Scientist: What are we starting from, and how does it sit on the target? These are the sequences I have.

The target, the DOC domain of human Cullin-7: PINIPFFDVFLRYLCQGSSVEVKEDKCWEKVEVSSNPHRASKLTDHNPKTYWESNGSAGSHYITLHMRRGILIRQLTLLVASEDSSYMPARVVVCGGDSTSSLHTELNSVNVMPSASRVILLENLTRFWPIIQIRIKRCQQGGIDTRIRGLEILGPKPTFWPVFREQLCRHTRLFYMVRA

The starting nanobody: EVQLVESGGGLVQAGGSLRLFCAASGFTFSRYTMAWLRQAPGKRREWVADINGDGNTNYADSVKDRFTISRDNAKNTVSLQMNSLKPEDTAIYFCARLLFGFVDSSGNTLLVFDYWGQGTQVTVSS

Modelled complex:
Amino acid sequence: PINIPFFDVFLRYLCQGSSVEVKEDKCWEKVEVSSNPHRASKLTDHNPKTYWESNGSAGSHYITLHMRRGILIRQLTLLVASEDSSYMPARVVVCGGDSTSSLHTELNSVNVMPSASRVILLENLTRFWPIIQIRIKRCQQGGIDTRIRGLEILGPKPTFWPVFREQLCRHTRLFYMVRA
Amino acid sequence: EVQLVESGGGLVQAGGSLRLFCAASGFTFSRYTMAWLRQAPGKRREWVADINGDGNTNYADSVKDRFTISRDNAKNTVSLQMNSLKPEDTAIYFCARLLFGFVDSSGNTLLVFDYWGQGTQVTVSS
């Protein structure tokens, strides 16, 4: 069974007091993908010529954002390309939650025009969502795999962040994590 | 209950070959990316190769072109063919099941495994 995965990686809470050092492309801690994690970096490389492509055997296709604490999303944009044809998303649903096991709040649902290059998924959120999941529900032309060219995430600079150092020094070793 | 059992390790001369096997049970094998990890004496466990349910493969730079990962979804097995072995390949090799992966804010790709076997020793003599 799967328990609490990466609590100790959030020891960066000590750095939250320096809000002026947070750049817009650092609004997130992790970008998790449903499949093909070796290409996940193509979602965050700011290069529209590269893409993350799903694996069809995974069954469903989604991207899960683990947000930096206290970041209220001003805009979340999905970068797509019409040249991807059947790999292009057609319908995208965005959900939020307090954990990856409780993603129950639908924040938006968007139909993607075949000519689109930028799809605004979220605007001006008024509460913090630690977890945002982008679900690719359908692809153009009945495609079963998807290609995403990037993510653009804009958030205001954090102005305040509580410090909880004592509780952040504990973790459970139920998983083994390695750098690829 | 998920079980992963490695076999095929042994002693081999540098330049030689070995084939490792992993028998998997207790889960829907074809839906999961499977991996080989290794741990050399005094070092942290490192990723070697993985293969998704569709058969797509990824390799660490240190083993690319020498090692070949493969899977048989009908037999629930993962194999690692290791050619042109070097003393630096000496390690305990573990079969592992990928739970998920992510990219962190520094650009590192990280893979998280929820199950692994007891490992099989590979020793490459010079």

Colleague: The model finds no convincing placement for it. All structures and binding changes here come from computational prediction, and none from experiment. Residues are numbered sequentially along each chain, rather than by an antibody scheme.

Scientist: The first mutant has N52Y and N58T in CDR2, with F113S in CDR3. How does it fare?

Colleague: It is a poorer predicted binder than the start, which remains the best design so far. Neither has a reliable pose, so there are no contacts to explain the difference.

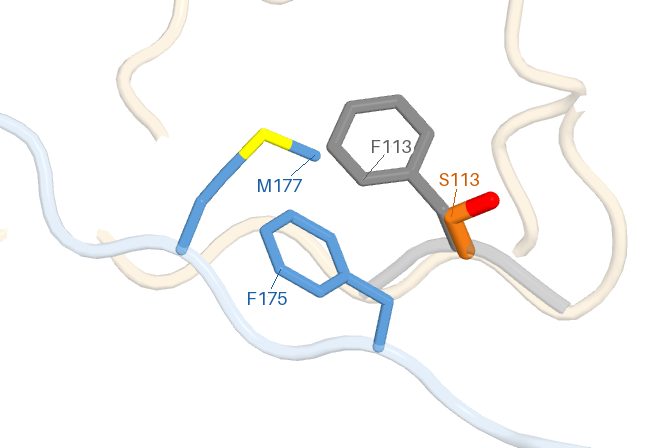
F113S near target Phe175 and Met177, with the old binder laid onto the new pose, the old side chain gray, the new one orange and target residues blue. Dashes in these pictures mark polar contacts in a single prediction; the text counts only contacts that most of the models share.

Scientist: What about N52D in CDR2 with F102Y in CDR3?

Colleague: That mutant is far more likely to bind, by the model, and both replacements carry forward. A defined pose appears, with Asp52 packing against and hydrogen bonding to target Asn55. Tyr102 rests against target Lys30 and Glu32, on a strand, and Met177. A carboxylate is a good acceptor for an amide, and tyrosine's hydroxyl may suit charged surroundings, but the two contributions can't be separated.

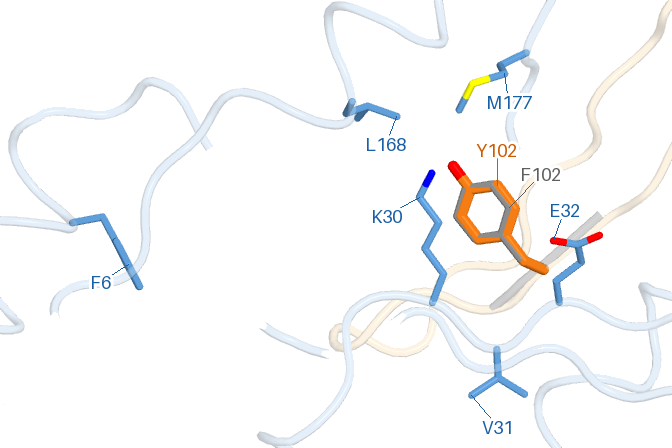
F102Y with target Lys30, Val31, Glu32 and Met177.

Scientist: And L98W with T109A, both in CDR3?

Colleague: The pair is computed to be strongly unfavorable and is dropped. Before, Leu98 lies against target Pro37, while Thr109 touches target Ala180 and shares a backbone hydrogen bond with it. Afterward, the pose is uncertain. Tryptophan may be too bulky beside the proline, though either replacement could be responsible.

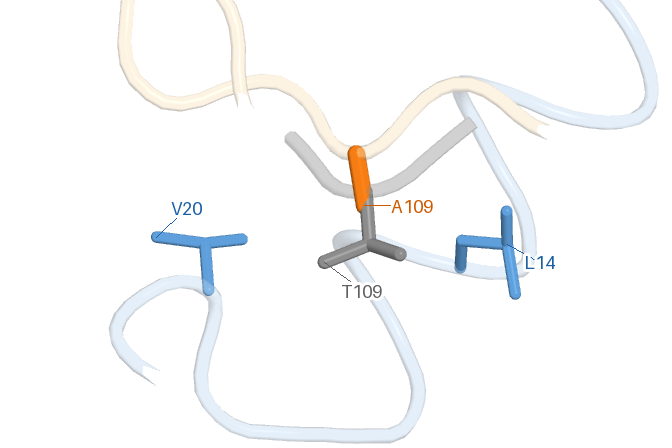
T109A near target Leu14 and Val20, with the old binder laid onto the new pose.

Scientist: G101A adds a methyl group in CDR3. What does that do?

Colleague: It is predicted to weaken binding greatly, so glycine stays. Gly101 makes a backbone hydrogen bond with Val33 on the target's strand, and with alanine the binder has no dependable placement. That pairing probably needs either the close approach or the backbone angles that glycine allows.

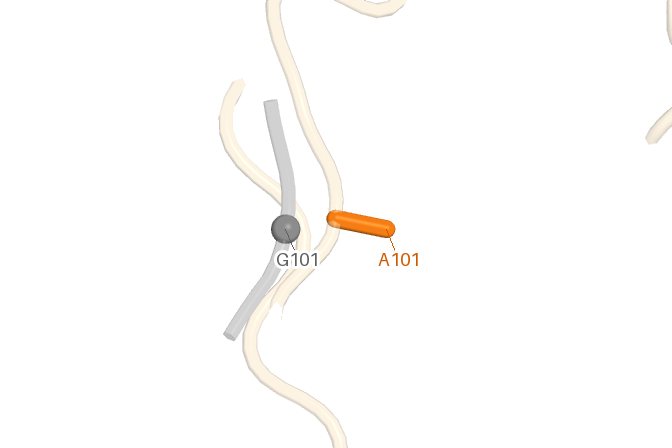
G101A, with the old binder laid onto the new pose and no target residue close enough to draw.

Scientist: Suppose S30Q and R31Y in CDR1 come with Y102Q?

Colleague: The result is a far poorer predicted binder, and none is kept. Binder Ser30 and Arg31 only graze the target around Ser57, whereas Tyr102 lies against target Lys30, Glu32 and Met177. The mutant can't be placed reliably. Losing the ring is a plausible cause, but the larger CDR1 side chains could also interfere.

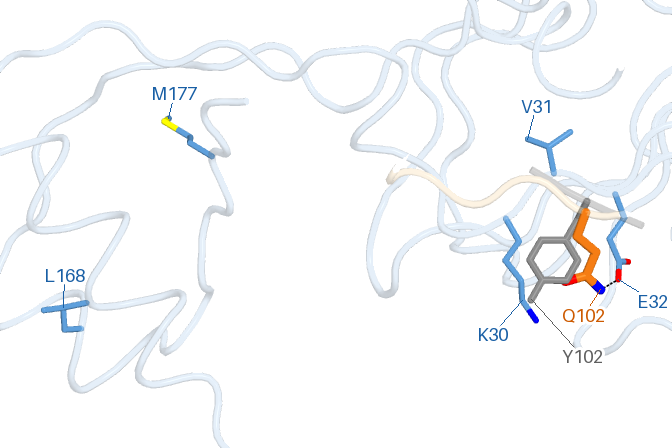
Y102Q with target Lys30, Val31, Glu32 and Met177.

Scientist: How do N58H in CDR2 and T109I do together?

Colleague: Predicted binding is about unchanged, so the best design so far stands. His58 sits against target His38, as asparagine does. Ile109 gives up threonine's contacts with target Ala180, including the backbone hydrogen bond, and lies against Ala40 and Ser41 on a target helix. It looks like an even trade.

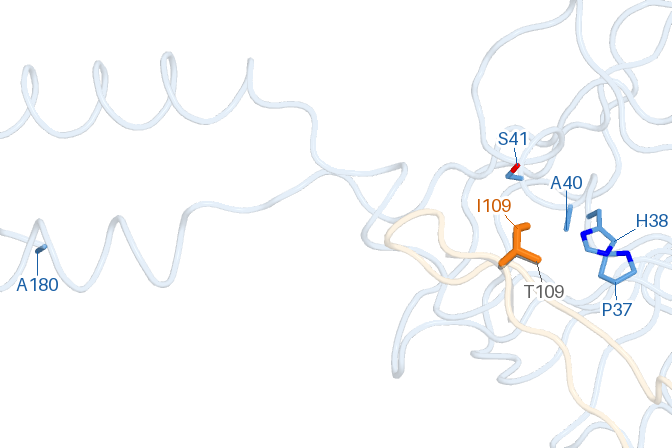
T109I with target Pro37, His38, Ala40, Ser41 and Ala180.

Scientist: And F113L alone?

Colleague: This mutant is predicted to bind more weakly, so Phe113 remains. Leucine keeps the backbone hydrogen bond to target Tyr176 but loses the ring's packing against Val178. Elsewhere, binder Ser105 leaves target Trp28. Binder Asp54 gains contact with target Asn55 and a hydrogen bond to Gly56, but also approaches the target's similarly charged Asp145. Lost packing and repulsion may outweigh those gains.

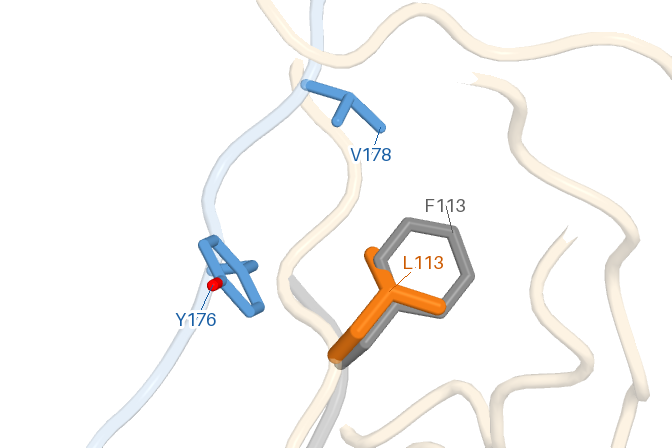
F113L with target Tyr176 and Val178.

Scientist: What happens with G53Q in CDR2, plus F100N and V112F in CDR3?

Colleague: Together they are computed to be slightly unfavorable and are set aside. The pose shifts. Gln53 meets target Asn55, where glycine only brushes Ser57. Binder position 100 moves from target Glu32 to Ser34, and Phe112 loses valine's packing against target Phe175 and Met177. Binder Arg31 and Tyr32 gain hydrogen bonds to target Gly56, but binder Asp52 loses its bond to Asn55, and Val103 its packing against target Val31. Gains and losses seem nearly to cancel.

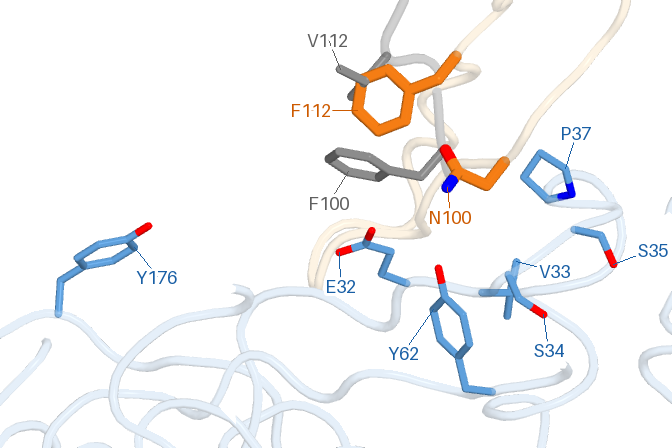
F100N and V112F with target residues including Glu32, Ser34, Pro37 and Tyr176.

Scientist: What about F100Y by itself?

Colleague: It is predicted to strengthen binding, and joins N52D and F102Y in the best design so far. Both rings lie against target Glu32, so the contacts don't explain the gain. A more polar ring may suit that exposed acidic spot, although no new hydrogen bond appears.

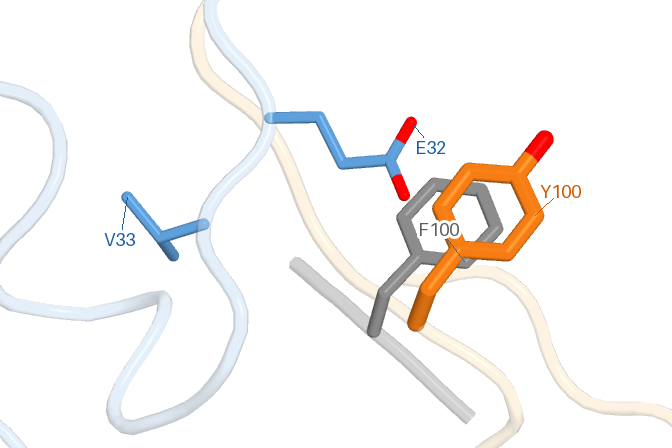
F100Y with target Glu32 and Val33.

Scientist: Then Y100K, V103M and F113E, all in CDR3?

Colleague: By the model, that mutant is far less likely to bind, and it is discarded. It has no trustworthy pose. Beforehand, Tyr100 covers target Glu32, and Val103 pairs its backbone with target Val31 while nestling among Val31, Ala40 and Ser41. Phe113 by now has no consistent contact. Short, branched valine favors strands and may fit where methionine can't, but no replacement is isolated here.

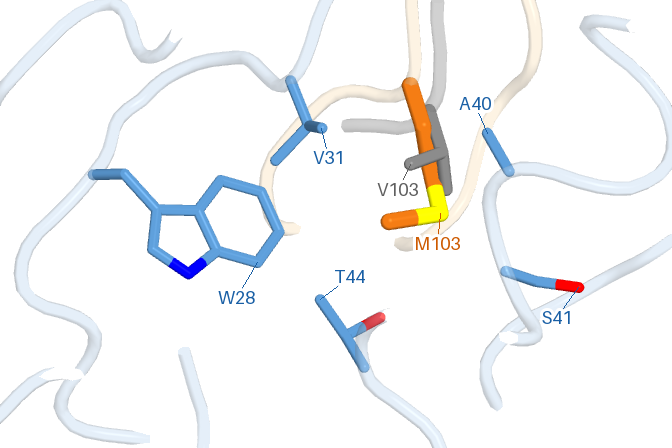
V103M with target Trp28, Val31, Ala40, Ser41 and Thr44.

Scientist: How about D54Y in CDR2 with V112L?

Colleague: They give a poorer predicted binder, so neither carries forward. Asp54 only skims target Asn55, Gly56 and Ser57, while tyrosine packs there and hydrogen bonds to the Gly56 backbone. Leu112 reaches target Phe175 and Met177, where valine now has no lasting contact. The binder shifts, bringing its Leu37, Trp47 and Leu99 onto the target's C-terminal stretch and taking its Asp50 off target His38. Perhaps the original seating matters more than the added contacts.

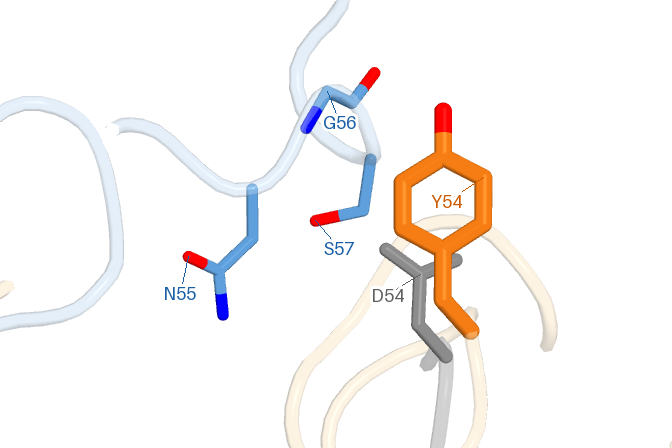
D54Y with target Asn55, Gly56 and Ser57.

Scientist: And Y102F with L110F in CDR3?

Colleague: That combination is predicted to weaken binding and isn't kept. Phe102 retains target Lys30 and Glu32 and adds Met177. Phe110 reaches target Met177 and Arg179, whereas leucine has no regular partner. The pose moves, with binder Trp47 meeting target Ala180, and binder Gly53 and Asp54 hydrogen bonding to target Ser57. Again Asp50 leaves target His38. The cost could lie in that movement or in the missing hydroxyl.

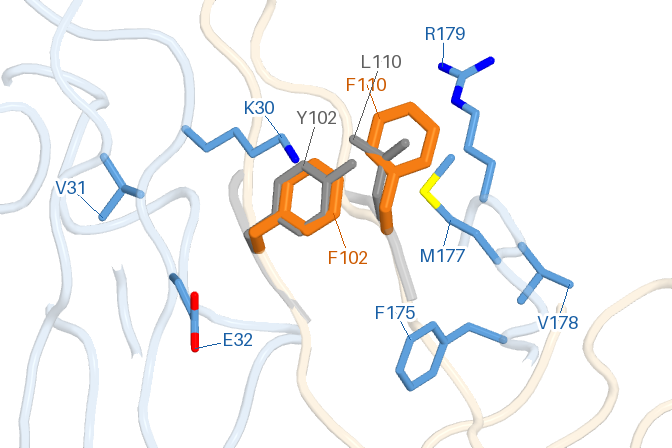
Y102F and L110F with target residues including Lys30, Glu32, Met177 and Arg179.

Scientist: What does Y102M do alone?

Colleague: It is computed to be strongly unfavorable, so tyrosine stays. Tyr102 lies across target Lys30 and Glu32, and with methionine no clear pose remains. A flat ring probably covers those long side chains in a way a flexible chain can't. That fits the glutamine mutant also losing its pose, while phenylalanine can keep these contacts.

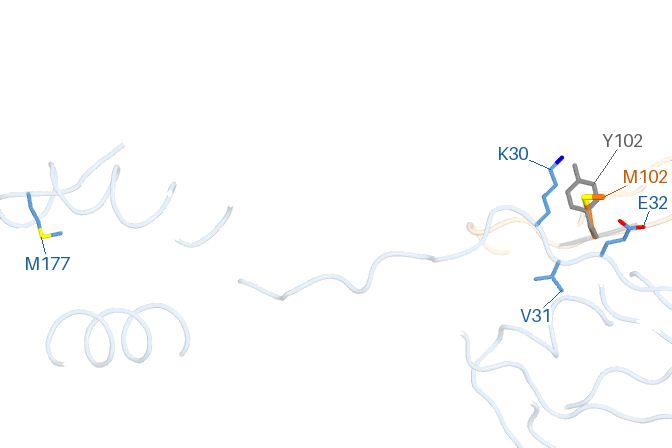
Y102M with target Lys30, Val31, Glu32 and Met177.

Scientist: What if D54N accompanies N58H and T109I?

Colleague: The mutant is about as likely to bind, by the model, so the best design so far is unchanged. Asn54 turns a glancing contact into a hydrogen bond with target Asn55, and His58 stays against target His38. Ile109 packs against target His38 and Ser41, which threonine only brushes. However, binder Ser105 loses its backbone hydrogen bond with target Glu29, possibly offsetting the gains.

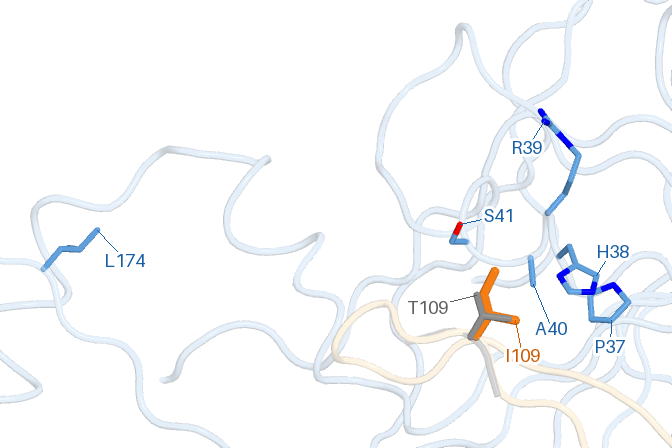
T109I with target residues including Pro37, His38, Ala40 and Ser41.

Scientist: And N58H and T109I with L99K in CDR3?

Colleague: This mutant is predicted to bind more tightly, and all three replacements are kept. His58 maintains the contact with target His38, Ile109 settles against target Ala40 and Ser41, and the backbone of binder Ser105 gains a hydrogen bond to target Lys26. The earlier mutants containing N58H and T109I make little difference, which hints at L99K, but it is never tried alone. Neither leucine nor lysine at 99 touches the target consistently, so any effect is presumably indirect.

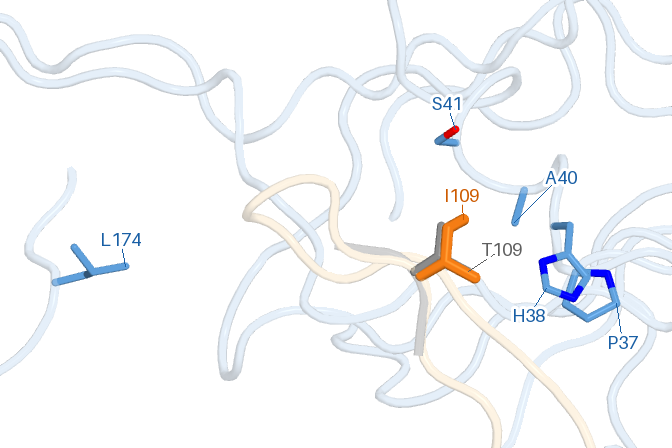
T109I with target Pro37, His38, Ala40, Ser41 and Leu174.

Scientist: Which design is best overall?

Colleague: That one, carrying N52D, N58H, L99K, F100Y, F102Y and T109I. It is a far better predicted binder than the start, with moderate confidence in its modelled interface.

Its sequence is: EVQLVESGGGLVQAGGSLRLFCAASGFTFSRYTMAWLRQAPGKRREWVADIDGDGNTHYADSVKDRFTISRDNAKNTVSLQMNSLKPEDTAIYFCARLKYGYVDSSGNILLVFDYWGQGTQVTVSS

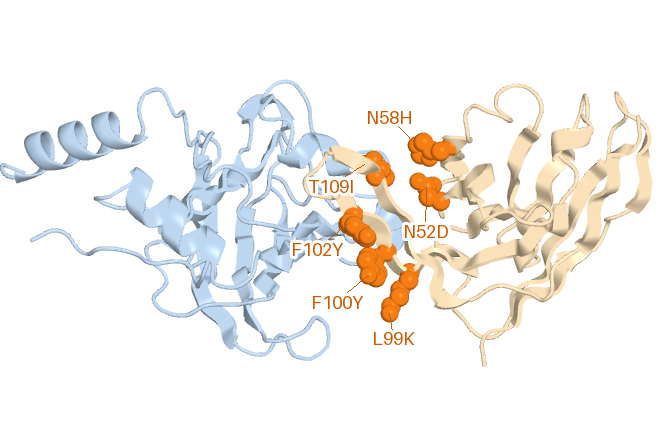
The whole final complex, with the target pale blue, the binder pale orange and side chains that differ from the start as orange spheres.

Scientist: So what does this target want from a binder?

Colleague: The predictions favor a CDR3 that pairs with the target's strand, backbone to backbone: binder Gly101 with Val33, Val103 with Val31, and Ser105 with Glu29. They favor glycine at 101, flanked by Tyr100 against target Glu32 and Tyr102 across Lys30 and Glu32. Aliphatic side chains cover the neighboring surface, with binder Leu98 and Leu111 on target Pro37, and binder Val103 and Ile109 on target Ala40 and Ser41. Binder Trp47, Asp50 and His58 surround target His38, and the binder's Asp50 and Asp52 hydrogen bond to His38 and Asn55 respectively.

The clearest things to avoid are even a methyl group at binder position 101, a flexible chain in place of the ring at 102 and, less severely, leucine at 113. The predictions also disfavor the bulkier combinations that gain contacts with the target's C-terminal stretch while drawing binder Asp50 off target His38.